User: A single tryptophan sits among the methionines and lysines of this site on an archaeal signal recognition particle 54 kDa protein.

Target: MVKDDQLEQQEERMERWRYVIQSMTKEEKADPDIINASRVKRIARGSGWPEHEVKELLKAYKNSKTMMKASKGRQLQGMLRKMGL

Starting minibinder: SPENEARVISLLKQIVRILFRGIDSSDEEEIRRAKRRVGPILSEIREILEKEGDDDEDVRSSLAAVYDLVQEGDFKVAKILASALAIFRLVKYD

The two are predicted to dock like this:
Amino acid sequence: MVKDDQLEQQEERMERWRYVIQSMTKEEKADPDIINASRVKRIARGSGWPEHEVKELLKAYKNSKTMMKASKGRQLQGMLRKMGL
Amino acid sequence: SPENEARVISLLKQIVRILFRGIDSSDEEEIRRAKRRVGPILSEIREILEKEGDDDEDVRSSLAAVYDLVQEGDFKVAKILASALAIFRLVKYD
Repeated sequence: MVKDDQLEQQEERMERWRYVIQSMTKEEKADPDIINASRVKRIARGSGWPEHEVKELLKAYKNSKTMMKASKGRQLQGMLRKMGL
Repeated sequence: SPENEARVISLLKQIVRILFRGIDSSDEEEIRRAKRRVGPILSEIREILEKEGDDDEDVRSSLAAVYDLVQEGDFKVAKILASALAIFRLVKYD
């Protein structure tokens, strides 16, 4: 079924991200905001995955932090709507 | 501990899987089962985090929000937040 394929694809993406994370330095894991384009290239090369996968992980992480902070403010649903989620 | 962190991430993925399957369900029994299953999983996550001394306020608030959203039937928002928790923990502790 199409929905089972979507769930499987999400789980497979998270497994790919594990390899990307393993190529990040301790400092980069502690503060992914320091990761510039040069570091993205290095991480992609080290993990064996394309730069766009590294960029997608970083985007997902930034969005995750934002959503978690919003969970305290009772504005989570409104923020997700504005983010197109 | 690494074992406990792996368990937390696994439990969050379990919640995501349950909620993903329930989002568009027209089967009321499947929806009620999802509501019953998520609570105990969240309780296990909270117990592990307490045992580890993990008192991150954003994490605690997010777990509580996931529970509330699930009980309200908002599985889509709950799934998104549970996924965000899993991604956050994966980057920080893997």

How do they meet?

Expert: Binder helix 4 lies along a largely hydrophobic surface that includes target W17, Y61, M67 and M68, while helices 1 and 3 add salt bridges. All structures and binding effects here are computed, not measured, and may be mistaken.

User: Describe the change in predicted affinity from D24W, S61D, L81W and K92F.

Expert: Predicted affinity falls sharply. Originally, binder D24 pairs with target K3, S61 and K92 hydrogen-bond to target S71 and Y61 respectively, and L81 nestles against target M67 and M68. The variant has no reliable placement, perhaps through lost polar bonds or crowding.

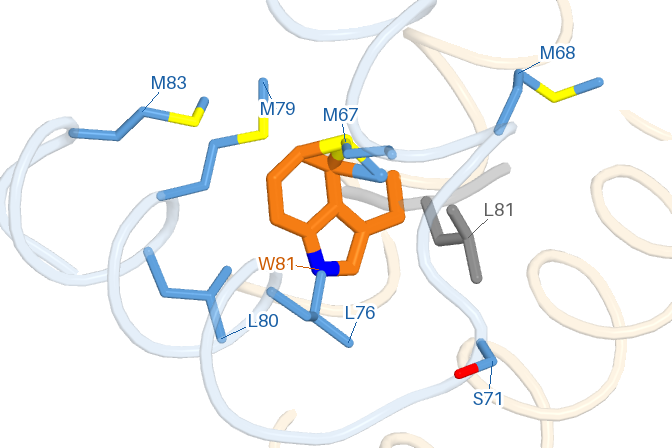
L81W near target M67, M68, S71 and L76, with the old side chain gray, the new orange and target residues blue. Dashes in these pictures mark polar contacts in a single prediction; the discussion ignores those that don't recur across predictions.

User: What are L69I and A84V likely to do to binding?

Expert: Likely diminish it greatly. Binder L69 in helix 3 only grazes target L76, whereas A84 in helix 4 sits against target S64 and M67. No convincing complex emerges; branched valine may be too bulky there.

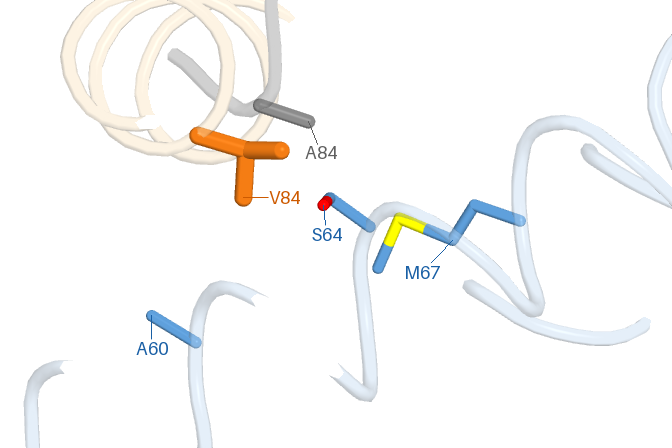
A84V beside target A60, S64 and M67.

User: State how S61G with L81S alters the interaction.

Expert: The predicted interaction is much diminished, and its geometry is uncertain. Glycine lacks the hydroxyl that bonds to target S71, and serine probably cannot replace leucine against the target's methionines.

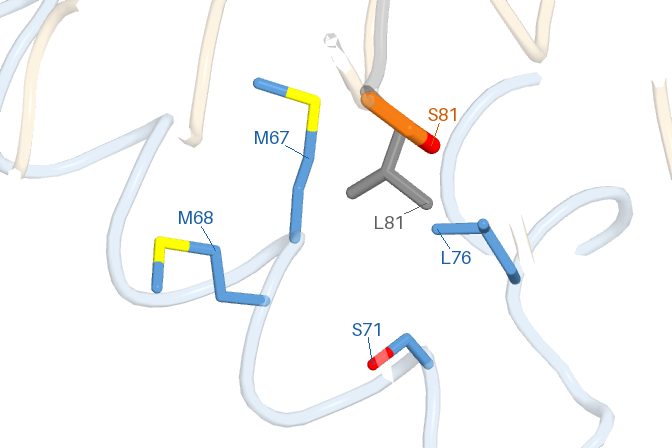
L81S, overlaid on the earlier pose, with target M67, M68, S71 and L76.

User: Is the interaction likely to be reinforced by F20H?

Expert: Yes, likely reinforced. In helix 1, histidine keeps phenylalanine's contacts with target K3 and L7 and adds a hydrogen bond to the K3 backbone, which plausibly explains the gain. This becomes the best design so far.

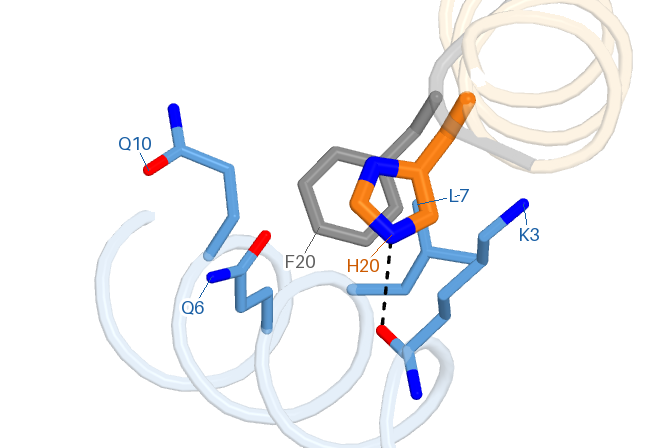
F20H among target K3, Q6, L7 and Q10.

User: Does that design lose or gain affinity with S62D and L85V?

Expert: It loses considerable predicted affinity. Beforehand, binder S62 hydrogen-bonds to target S71, and binder L85 rests on target M68. The variant cannot be placed confidently, so either the added charge or the altered packing could be responsible.

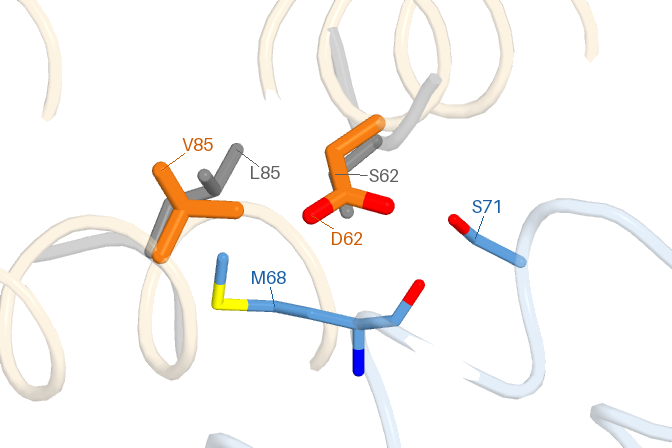
S62D and L85V, superimposed on the earlier pose, with target M68 and S71.

User: Is A84S with L90M worth pursuing?

Expert: Yes, it is predicted to bind better, and both mutations carry forward. In helix 4, flexible methionine retains leucine's contacts with target R18 and I21 and also reaches M14. Serine still touches target S64 but loses alanine's backbone hydrogen bond and M67 contact, and binder E57 loses its salt bridge to target K72. Methionine's reach may outweigh these losses, though neither mutation is tested alone.

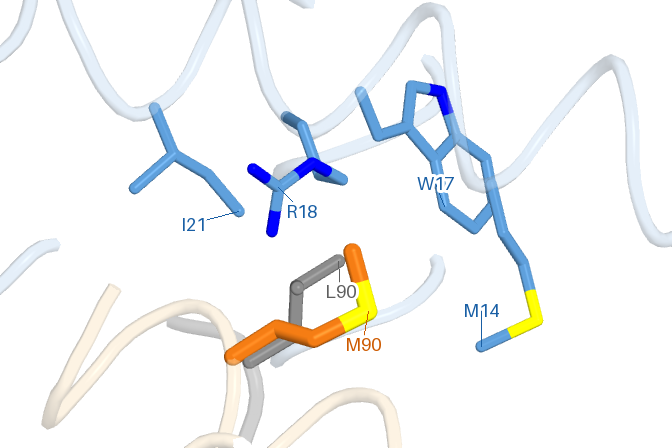
L90M beside target M14, W17, R18 and I21.

User: Describe how predicted affinity changes with F88N and V91I.

Expert: Predicted affinity drops steeply. Binder F88 covers target Y61, K65 and M68, while asparagine reaches only M68. Isoleucine keeps valine's contacts and adds target K29, so lost hydrophobic cover at 88 seems the likelier cause.

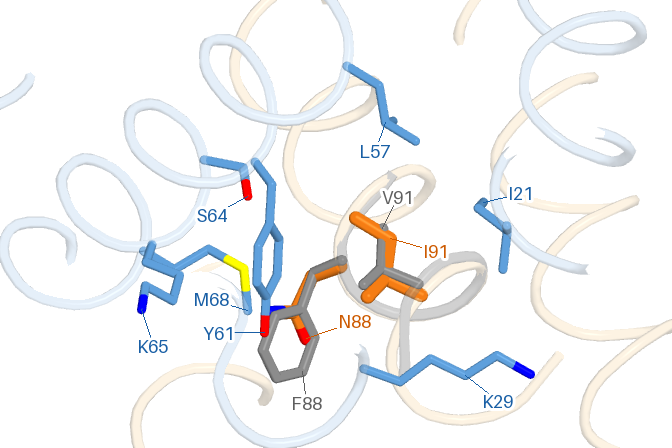
V91I and F88N with target I21, K29, Y61, K65 and M68.

User: What are R17E, S25G, L81F and I87T likely to do?

Expert: Likely weaken binding severely. Reversing binder R17's charge removes its salt bridge to target E11, and threonine gives up target S64 while bringing a hydroxyl near target W17. Either could hurt. Glycine loses only a marginal loop contact with target K3, and phenylalanine adds target L76.

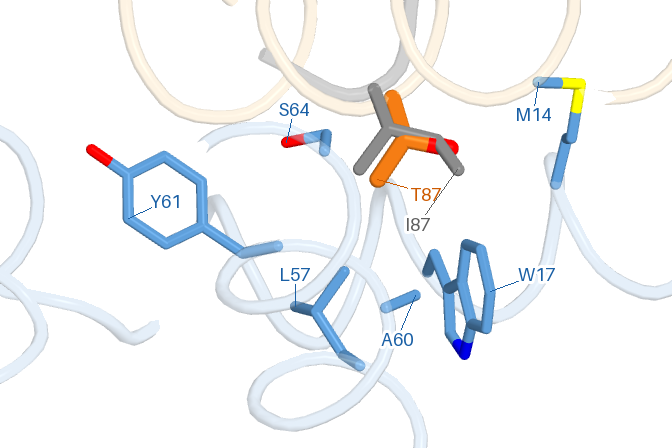
I87T near target W17, A60 and S64.

User: State how I87L alters the interaction.

Expert: The predicted interaction is essentially unaltered, so I87 stays. Leucine still meets target W17 and A60, trading S64 for Y61, which suggests that either hydrophobic shape fits.

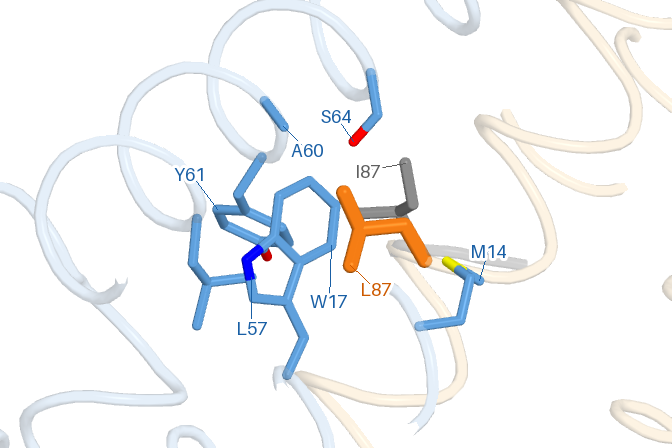
I87L among target W17, A60, Y61 and S64.

User: Is I87S likely to reinforce it?

Expert: No, likely undermine it badly. No dependable pose remains. Small, polar serine presumably cannot fill isoleucine's place against target W17 and A60, consistent with the leucine and threonine rounds.

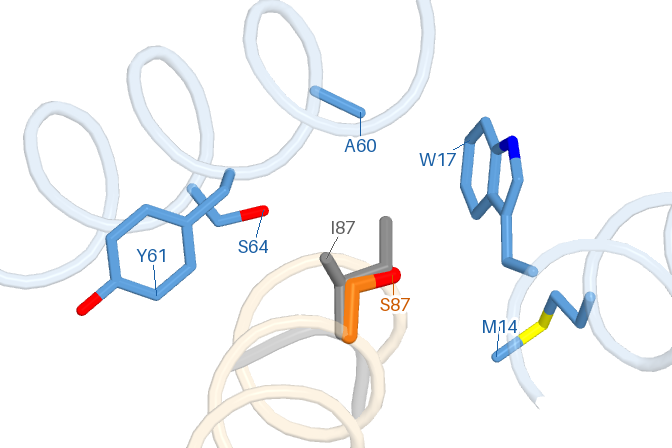
I87S, laid onto the earlier pose, with target W17, A60 and S64.

User: Does V59A lose or gain affinity against the best design so far?

Expert: Neither, by prediction, and valine stays. This helix 3 residue only brushes target M68, so alanine has little to lose, although binder S62's hydrogen bond to target S71 also disappears.

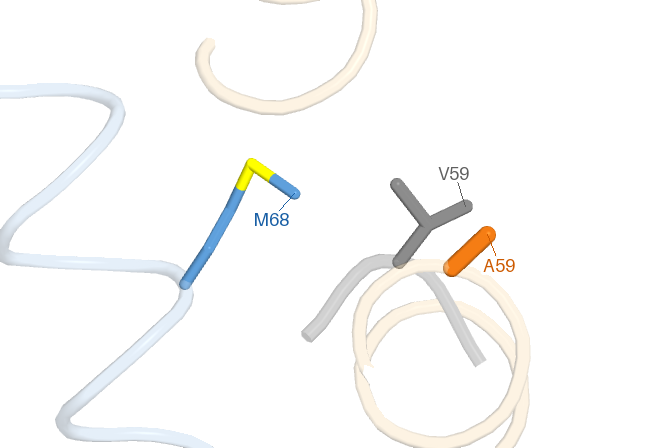
V59A beside target M68.

User: Is H20Y with V59W worth pursuing?

Expert: No, it is expected to bind worse. Tyrosine adds contact with target Q6 but forfeits histidine's bond to the K3 backbone. Tryptophan presses on target M68 as binder L81 loses that contact, and binder D94's salt bridge to target R18 breaks. The added bulk apparently fails to compensate.

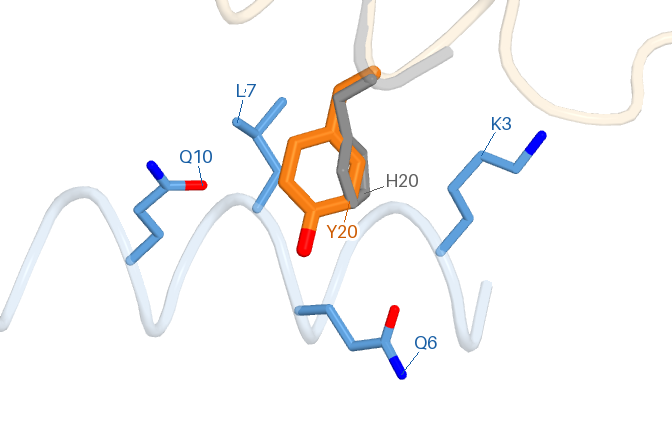
H20Y near target K3, Q6 and L7.

User: Describe the effect of V59E, D74N, I80W and A86V on predicted affinity.

Expert: Predicted affinity holds steady, and none is kept. Tryptophan adds target L80 and M83 to isoleucine's contacts, and V86 settles onto target M14. However, loop residue 74 loses its hydrogen bond to target Q77, while position 59 still only skims target M68. Gains and losses may cancel.

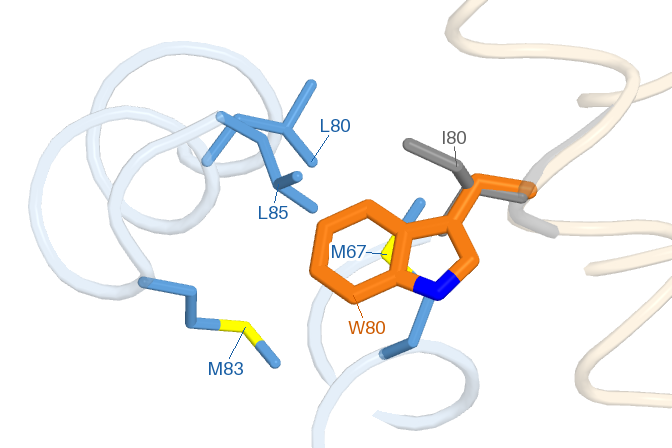
I80W among target M67, L80, M83 and L85.

User: What are S83H, L85A, F88V and D94T likely to do to binding?

Expert: Likely enhance it, and all four carry forward. Histidine exchanges a hydrogen bond to target Q10 for packing against Q10 and M14. Alanine still touches target M68, and valine keeps phenylalanine's partners while adding target S64. Terminal threonine replaces the salt bridge to target R18 with packing against R18 and I21, and its backbone bonds to target K29. Their individual contributions are unresolved.

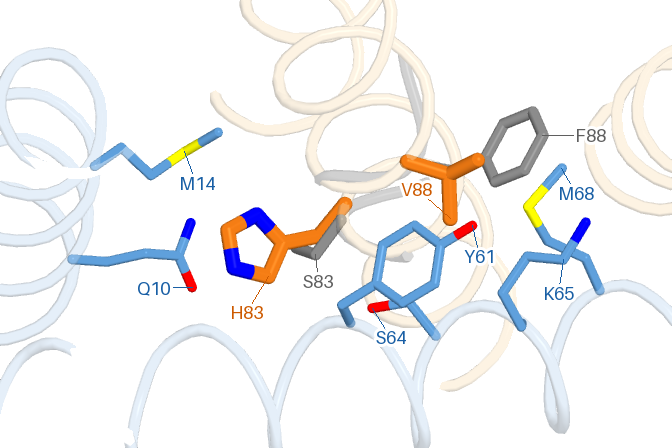
F88V and S83H with target Q10, M14, Y61, S64 and M68.

User: State how K76R, V77R, I80K and S84A alter the interaction.

Expert: They leave the modelled interaction about the same and are dropped. The arginines lose a hydrogen bond to the target L85 backbone and packing against target L76 and L80. Lysine retains only target M67, and alanine only target S64. Binder E72 gains a salt bridge to target R74, but the contacts hardly explain such tolerance.

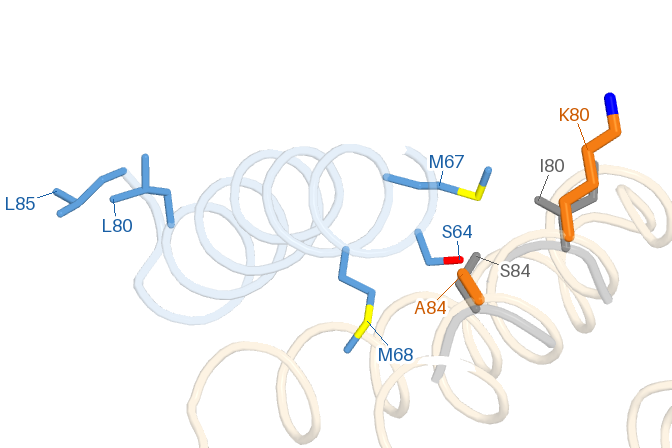
S84A and I80K near target S64, M67, L80 and L85.

User: Are E5G and V59A likely to reinforce the interaction?

Expert: No, likely leave it as is, and neither is kept. Position 5 in helix 1 makes no lasting target contact either way, and alanine loosens valine's contact with target M68 at little apparent cost.

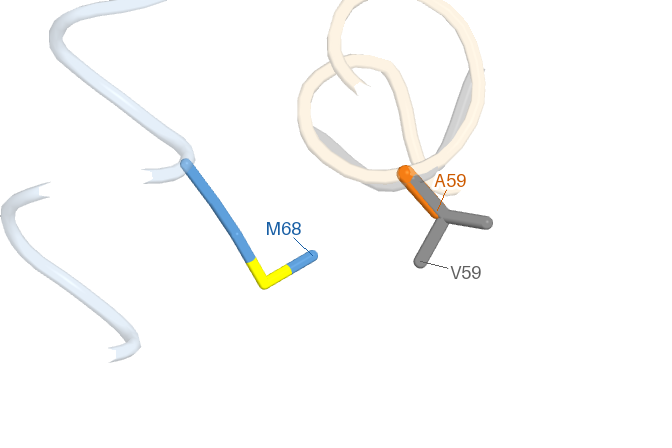
V59A next to target M68.

User: Which design is best overall?

Expert: The one carrying F20H, S83H, A84S, L85A, F88V, L90M and D94T. It has a confidently modelled interface and is predicted to bind far better than the start.

Its sequence: SPENEARVISLLKQIVRILHRGIDSSDEEEIRRAKRRVGPILSEIREILEKEGDDDEDVRSSLAAVYDLVQEGDFKVAKILAHSAAIVRMVKYT

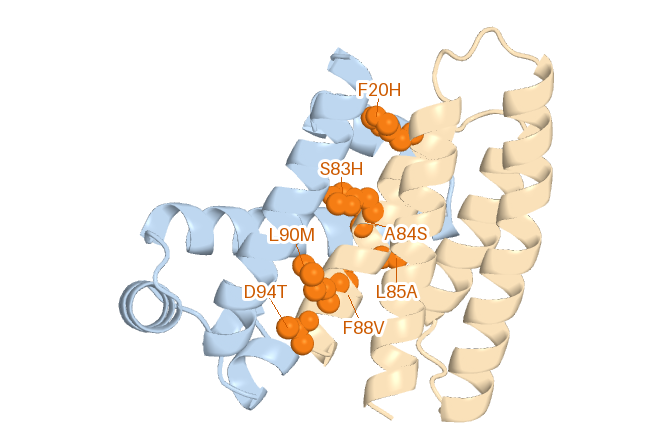
The final complex, with the target pale blue, the binder pale orange and changed side chains as orange spheres.

User: What does this target want from a binder?

Expert: The predictions favor a hydrophobic face on helix 4, with isoleucine or leucine at 87 against target W17, plus histidine at 20 bonding to the target K3 backbone. Combined mutations more tentatively support leucine at binder position 81, a small residue at 84, a hydrophobic one at 88 and methionine at 90, flanked by binder R17, S61 and S62. Binder position 59 and the 76, 77 and 80 edge appear forgiving. The predictions disfavor small polar residues at 87 and, less certainly, asparagine at 88, valine at 84 and acidic side chains at 17, 61 or 62.